# Nanobody substitutions against an Arthrobacter STAS/SEC14 domain-containing protein

Target sequence: MGRVAGAVDAAAADISRSGDGIISVDLPRGAAFTDEVAVSTSSQLQVLSGGRPCRVLMRLKGVASISRMARSMLGRQTNASAIALVGESPVDRVIANFVLGAEPSDCPVRYFDSEPQALEWLERDNAA

Starting nanobody (VHH): QVQLQESGGGLVQPGGSLRLSCAASGDVSSILIMGWYRQSPGKQRELVATIISTGKALHVYSVKGRFTISRENAKNAWYLQMNSLKPEDTGVYYCHAWPFGPPNSWGQGTQVTVSS

Predicted complex (target, then binder):
């Protein structure tokens, strides 16, 4: 769709909802999670969740940087009940630590190096 | 703080149109995302549409093609144009602001009734 077309213009995240109600967020490899991307992503999360609390899986694999606004919005997602950050490399962990170290978030935010473990955590912690 | 006031609700027949307005005051320049929500009797409040600071608009599936969210920067106002209204669109419509910094804000709501 517009996913690959947004790789250079980090304006498009690949956002989808699973049958379990978990919303996955992917950026193109090498993308920056800029102010504009963060605002657009938050708006898309609201639409996909219907404006209700949702569980979020965010894949950091290949993300180059995260802006201060994006960092702040992740911690203040009023419609997120939990956020799992998934990475596979030391760079991904450094980015995750930057996000996790910013300020207290309004919902649980945790890093995983295993997507199955992240999904398991999201399902267990967010049972209505 | 951001304060919001909705207007434009009313009684309309099926197939009709209404335009809702949301006037914002206070720290309006900080608003990143505006949305319209609705709440039908006995149901949870649900999102209808969002518009971000760049002007990009998104609509939920049930209203896509019939409703259009828009903004008028000069008046600090947002709109929801509702066409081809159906009885199931009946409810109280709220505008919602997500600013950078201040807490999110809700308006007090405006009633929309679609009935013969």
């Amino acid at each position: 769709m517009g996913r690959v077309a947004g790789a250079v213009d980090a304006a498009a995240a690949d956002i989808s909802r699973s049958g379990d109600g978990i919303i996955s967020v992917d950026l193109p490899r090498g993308a920056a999670f800029t102010d504009e991307v963060a605002v657009s992503t938050s708006s898309q999360l609201q639409v996909l969740s219907g404006g209700r609390p949702c569980r979020v899986l965010m894949r950091l694999k290949g993300v180059a940087s995260i802006s201060r606004m994006a960092r702040s919005m992740l911690g203040r997602q009023t419609n997120a009940s939990a956020i799992a950050l998934v990475g596979e490399s030391p760079v991904d962990r450094v980015i995750a630590n930057f996000v996790l170290g910013a300020e207290p978030s309004d919902c649980p935010v945790r890093y995983f190096d295993s997507e199955p473990q992240a999904l398991e955590w999201l399902e267990r912690d967010n049972a209505a | 703080q951001v304060q919001l006031q909705e207007s434009g609700g009313g009684l309309v027949q099926p197939g009709g149109s209404l335009r809702l307005s949301c006037a914002a005051s206070g720290d309006v320049s900080s608003i990143l995302i505006m949305g319209w929500y609705r709440q039908s009797p006995g149901k949870q409040r649900e999102l209808v549409a969002t518009i971000i600071s760049t002007g990009k608009a998104l609509h939920v599936y049930s209203v896509k093609g019939r409703f259009t969210i828009s903004r008028e920067n000069a008046k600090n106002a947002w709109y929801l144009q509702m066409n081809s209204l159906k009885p199931e669109d009946t409810g109280v419509y709220y505008c919602h602001a997500w600013p950078f910094g201040p807490p999110n804000s809700w308006g007090q709501g405006t009633q929309v009734t679609v009935s013969s």

The site on this Arthrobacter protein is mostly helical. Target residues Glu36, Val39, Ser40, Ser42, Ser43, Gln46, Val47, Met69, Ser72 and Met73 lie in helices, and Gly50, Gly51 and Gln77 in loops. Numbering is sequential along each chain, not by an antibody scheme. Every structure and outcome here is computed, and none is measured.

Initially, the binder's CDR1 rests on target Val39 and nearby residues, and CDR2 follows the helix from Val39 to Val47. The framework meets target Gln46 and the loop beyond, while CDR3 reaches the target's Met69 to Gln77 stretch. All substitutions are in the binder, and each design is compared with its parent, the best design so far.

## S53A

S53A is computed to be strongly unfavorable. Binder Ser53, in CDR2, has no steady target contact, yet with alanine no reliable complex is predicted. The hydroxyl may support the loop's shape, but the contacts do not explain the result.

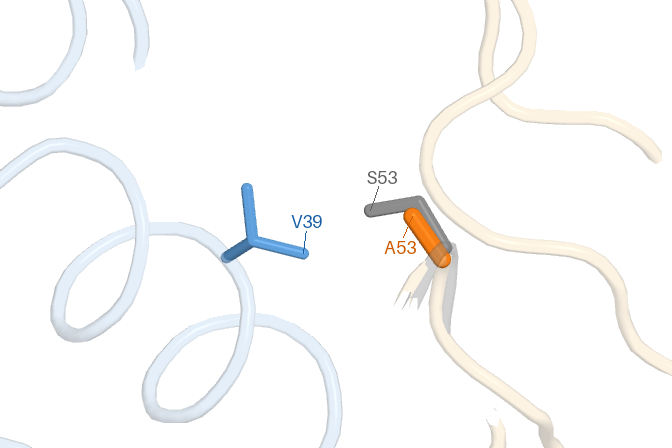
S53A laid onto the parent's pose near target Val39, with the old side chain gray, the new one orange and target residues blue. Each close-up shows one of several predicted models, with close polar atoms joined by dashes; a bond that most other predictions lack is treated as absent in the text.

## S53D/W98R/F100Y

This design is far inferior by the score, and its placement on the target is uncertain. In the parent's CDR3, Trp98 lies against target Ser42, Gln46, Met73 and Gln77, and Phe100 against Met69. Arginine brings charge to an uncharged patch, tyrosine adds a hydroxyl, and aspartate alters the already sensitive position 53. Any of them could be responsible.

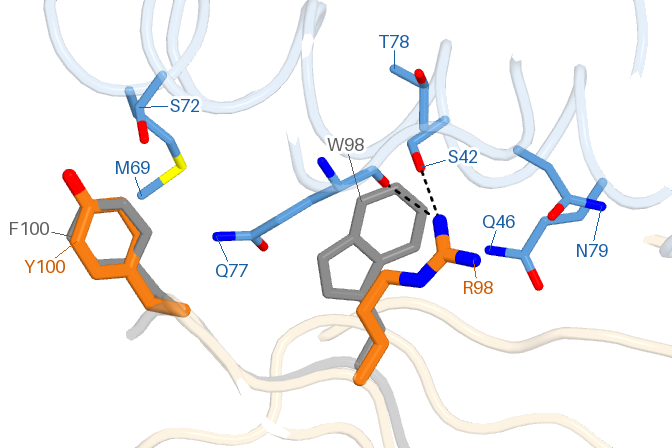
W98R and F100Y, with target residues including Ser42, Gln46, Met69 and Gln77.

## L32I

By the score, L32I falls far below the parent. Leu32 in CDR1 sits among target Val39, Met69 and Met73, whereas the isoleucine design finds no dependable pose. Isoleucine is just as hydrophobic but branches closer to the backbone, so this patch probably selects for shape too.

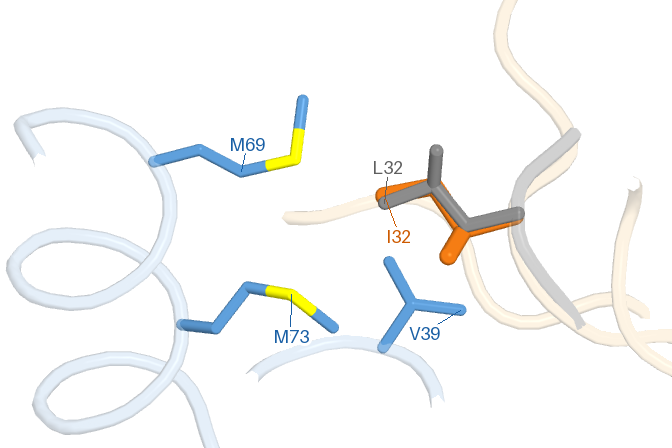
L32I laid onto the parent's pose, beside target Val39, Met69 and Met73.

## P102V

P102V, in CDR3, is computed to be favorable and becomes the parent. Binder Pro102 only grazes target Arg76, while Val102 forms a backbone hydrogen bond to it. Binder Asn104 also gains a bond to Arg76, and Gly101 loses one. Removing the proline ring frees a backbone NH and relaxes the loop, which may let it settle better.

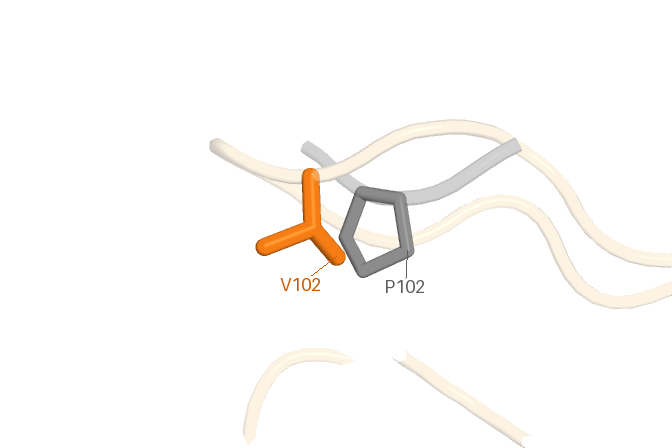
P102V, with no target residue close enough to be drawn.

## T54N/W98Q/G101Q

Together these substitutions are superior by the score, and all are carried forward. In CDR2, Asn54 hydrogen-bonds to target Glu36, where threonine had no lasting contact. In CDR3, Gln98 trades tryptophan's broad packing for a bond to target Gln46, and Gln101 bonds to target Ser72, where glycine only brushed Arg76.

Binder Phe100 adds packing on target Ser72, while binder Asn104 loses its Arg76 bond. Neutral amides can both donate and accept hydrogen bonds, which plausibly suits these polar partners, but no single substitution can be credited.

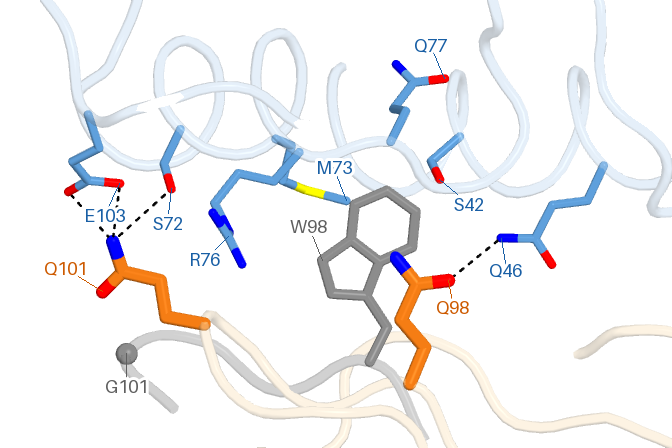
W98Q and G101Q, with target residues including Gln46, Ser72, Met73 and Arg76.

## L58Y/Q98F/Q101G

This combination is computed to be unfavorable. In CDR2, Tyr58 keeps leucine's packing on target Ser43 and Gln44, loses Val47 and gains a hydrogen bond to Ser40. Binder Phe98 lies against target Met73 and Gln77 without the Gln46 bond, and Gly101 gives up the Ser72 bond. Either the lost bonds or the extra bulk could account for the decline.

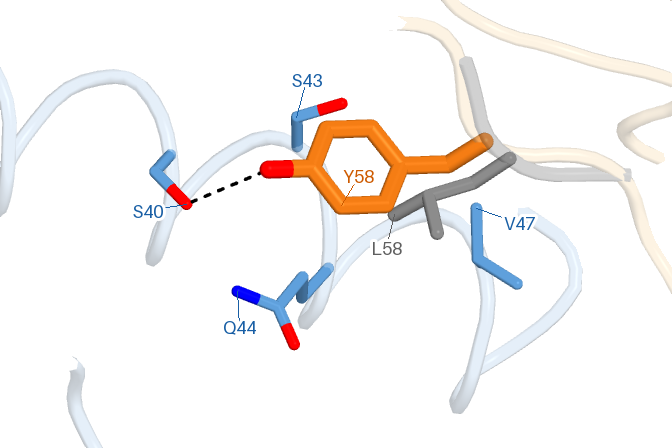
L58Y beside target Ser40, Ser43, Gln44 and Val47.

## Q101L

Q101L is computed to be roughly neutral, so the parent keeps glutamine. Leucine replaces the hydrogen bond to target Ser72 with packing on Ser72 and Arg76 and a backbone bond to Gln77. Binder Phe100 also picks up target Met73. The Ser72 bond therefore seems dispensable when other contacts compensate.

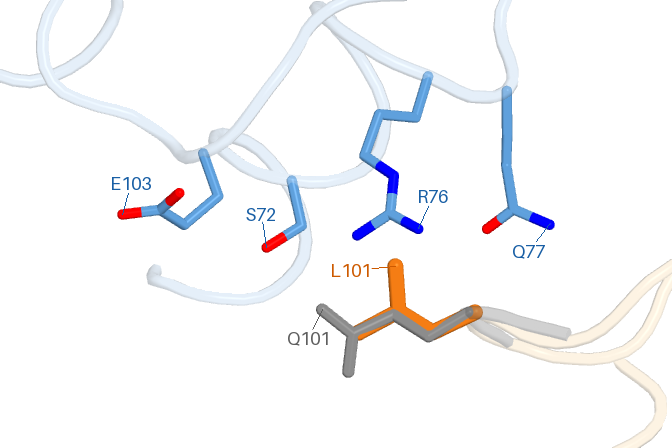
Q101L with target Ser72, Arg76, Gln77 and Glu103.

## L58G

The L58G design is superior by the score and becomes the parent. Binder Leu58 rests on target Ser43, Gln44 and Val47, whereas glycine makes only marginal contact with Val47. Since less packing does better, the leucine may have crowded the helix, or glycine may permit a more suitable CDR2 backbone.

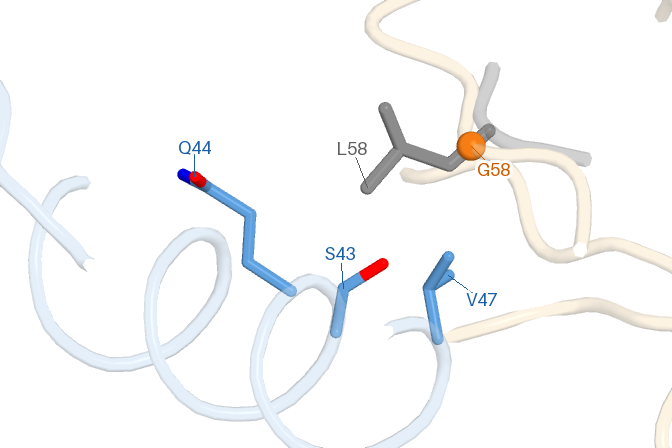
L58G facing target Ser43, Gln44 and Val47.

## G58Y/P99V/F100A

These substitutions are computed to be highly unfavorable as a set. Binder Tyr58 bonds to target Ser40 and covers Ser43, Gln44 and Val47. In CDR3, Val99 keeps proline's backbone bond to target Gln77, but Ala100 loses the ring's packing on Met69 and Ser72 and only skims Ser72 and Gln77.

Binder Ile33 gains contact with target Val39, and binder Gln98 gains a bond to Gln77 as Gln101 loses its backbone one. Restored bulk at 58 and the missing ring at 100 are both plausible causes.

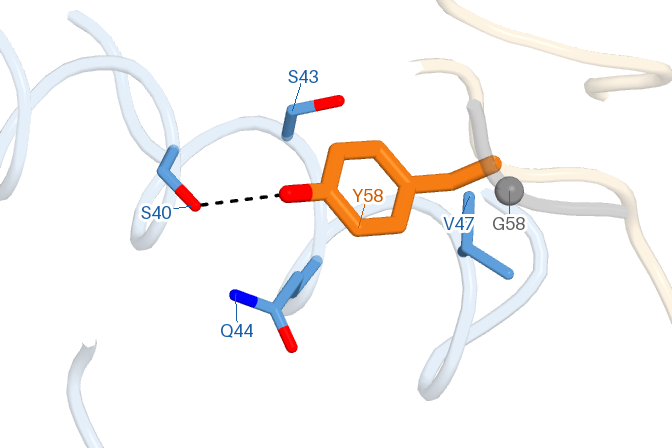
G58Y against target Ser40, Ser43, Gln44 and Val47.

## F100R

F100R is inferior by the score. Arginine still reaches target Met69 and adds a backbone bond to Arg76, but loses the packing on Ser72. Binder Pro99 and Gln101 lose their backbone bonds to target Gln77, and binder Leu32 leaves Met73, although Ile33 gains Val39. A flexible, charged chain probably fits this methionine-lined surface less well than a flat ring.

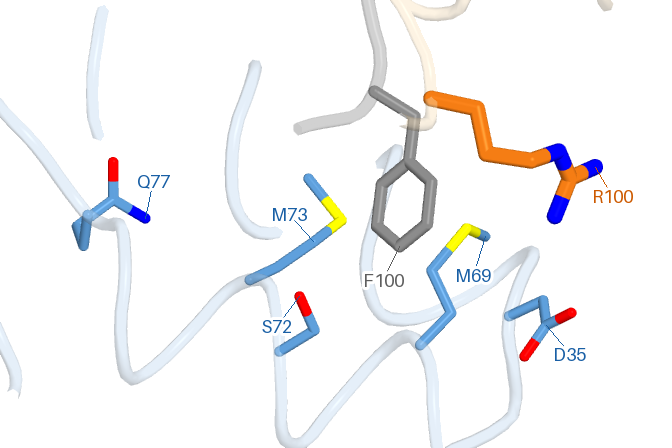
F100R with target Asp35, Met69, Ser72, Met73 and Gln77.

## I33T/G58L/P99L

The score rates this design far inferior, and no trustworthy pose emerges. Threonine shortens and adds polarity to CDR1's Ile33, which lies on target Ser42 and Ser43. Leucine at 99 removes a rigid proline whose backbone bonds to target Gln77. Leucine at 58 reverses a favorable substitution, though the shares of the loss cannot be separated.

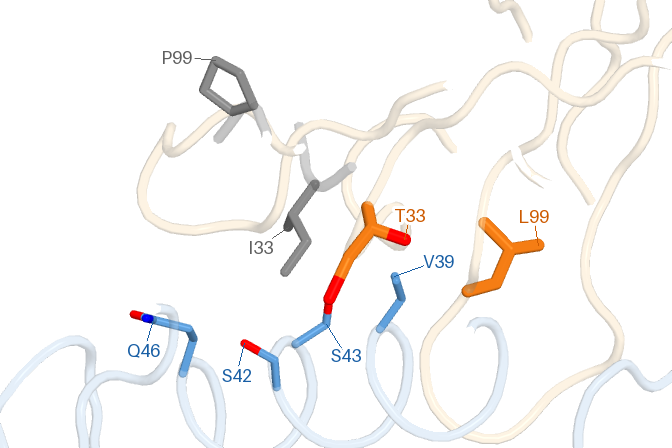
I33T and P99L with target Val39, Ser42, Ser43 and Gln46.

## G58I

On its own, G58I is computed to be very unfavorable. Isoleucine makes only glancing contact with target Ser43, Gln44 and Val47, and the binder's framework Leu47 loses its packing on target Gly50. The branched side chain apparently disturbs the fit while adding little, consistent with glycine's advantage over leucine.

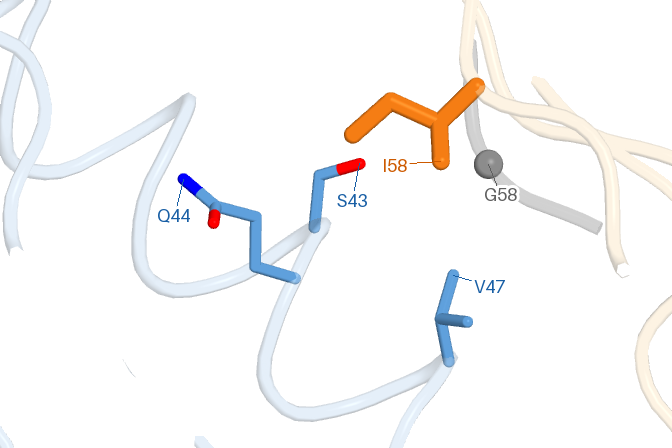
G58I near target Ser43, Gln44 and Val47.

## I52R/N54D/F100A

This design is markedly inferior by the score, with no reliable binding mode predicted. Arginine puts a charge where CDR2's Ile52 meets target Val39 and Ser40. Aspartate replaces the amide bonded to target Glu36 with a like charge, and alanine removes the ring from target Met69 and Ser72. Each is a plausible liability, but none is isolated.

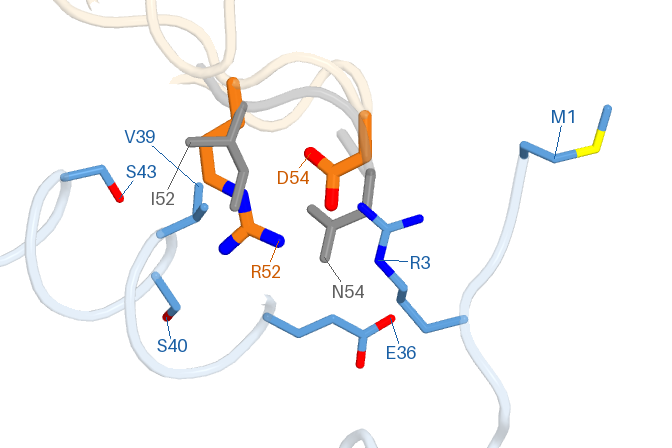
I52R and N54D, with target residues including Glu36, Val39, Ser40 and Ser43.

## F100W

F100W is about level with the parent by the score and is not adopted. Tryptophan covers target Met69 and Ser72 as phenylalanine does, although binder Pro99 and Gln101 lose their backbone bonds to target Gln77. Those bonds also vanish with arginine, so the different outcomes suggest that aromatic packing matters more.

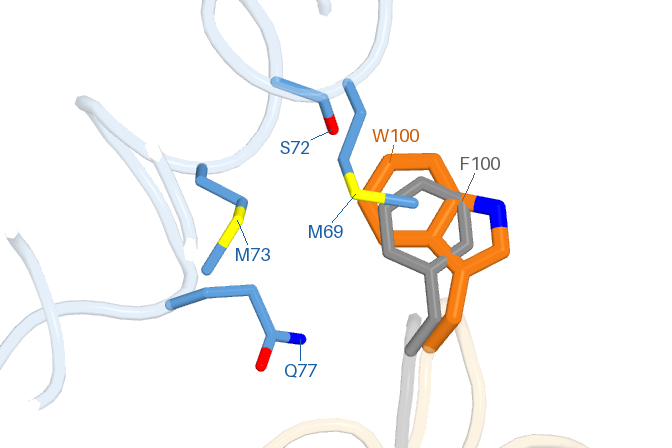
F100W with target Met69, Ser72, Met73 and Gln77.

## L32F/I33T/F100L

The combination is computed to be strongly unfavorable, and the model cannot place it with confidence. Phenylalanine enlarges binder Leu32 where it meets target Val39 and Met73, threonine alters the packing on Ser42 and Ser43, and leucine removes the aromatic face from Met69 and Ser72. The result agrees with a tight shape requirement at 32 without establishing it.

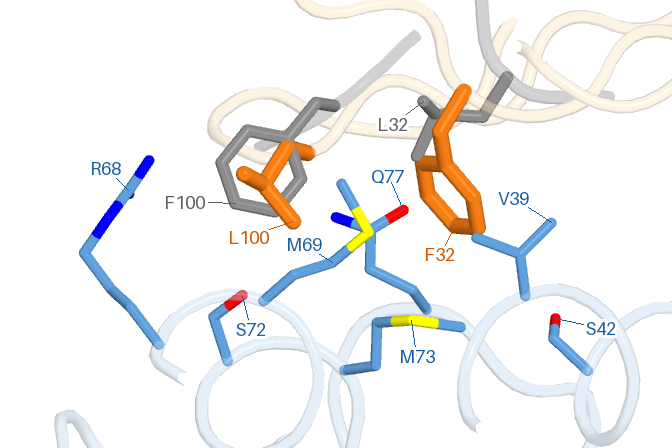
L32F and F100L, with target residues including Val39, Met69, Ser72 and Met73.

## N54L

By the score, N54L is much inferior. Leucine exchanges the hydrogen bond to target Glu36 for packing on Asp35, Glu36 and Val39. Binder Ile33, His59 and Tyr61 gain contacts with target Val39, Ser40 and Val47, respectively, while binder Leu47 comes away from target Gln46 and Gly50. A nonpolar side chain likely makes a poor neighbor for the acidic residues, and the binder appears to shift.

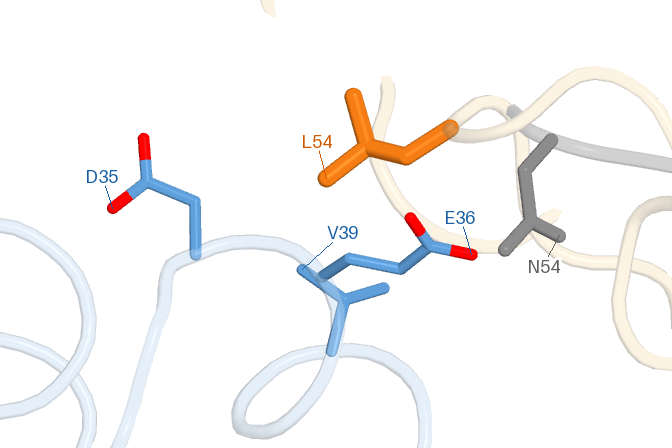
N54L with the parent laid onto the new pose, beside target Asp35, Glu36 and Val39.

## K56G

K56G is computed to be sharply unfavorable. Lys56 in CDR2 only brushes target Ser40, and glycine has no steady contact. Binder Gln101 also loses its backbone bond to target Gln77. These small changes do not explain so large a drop, though added flexibility in CDR2 might contribute.

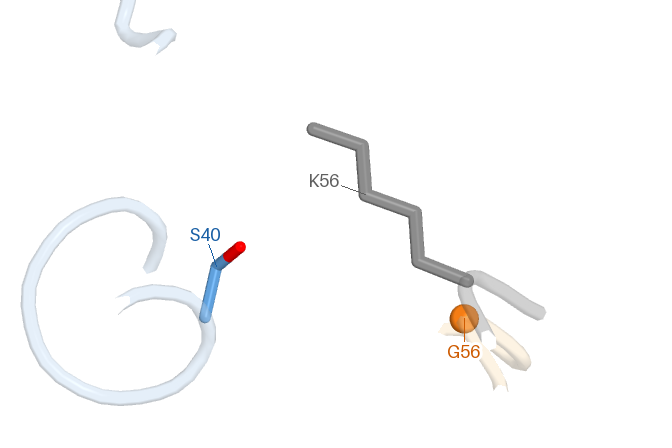
K56G near target Ser40.

## The final design

The best design carries T54N/L58G/W98Q/G101Q/P102V. It is far superior to the starting nanobody by the score, and its interface is predicted with confidence.

Final sequence: QVQLQESGGGLVQPGGSLRLSCAASGDVSSILIMGWYRQSPGKQRELVATIISNGKAGHVYSVKGRFTISRENAKNAWYLQMNSLKPEDTGVYYCHAQPFQVPNSWGQGTQVTVSS

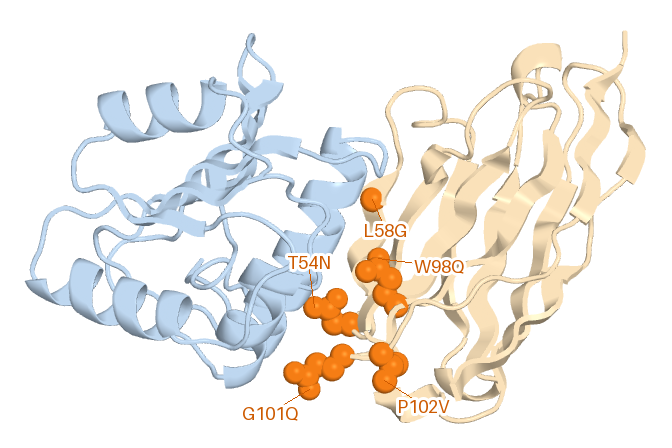
The final complex, with the target pale blue, the binder pale orange and side chains that differ from the start as orange spheres.

## What the target wants from a binder

The predictions favor hydrophobic packing around target Val39, Met69 and Met73. Binder position 32 prefers leucine to isoleucine, and position 100 does best with an aromatic ring, either phenylalanine or tryptophan. Binder Ile33, Ile52 and framework Leu47 line the helix from target Val39 to Val47, and binder Thr50 bonds to Ser43, though none is tested alone.

Polar target residues are matched by neutral amides: binder Asn54 at Glu36, Gln98 at Gln46 and Gln101 at Ser72, where leucine serves about equally. The modelled interface also favors glycine at binder position 58 and valine over proline at 102.

The predictions argue against bulk at 58, leucine at 54 and arginine at 100. They also favor keeping binder Ser53 and Lys56, whose replacement is costly even though they make little or no target contact.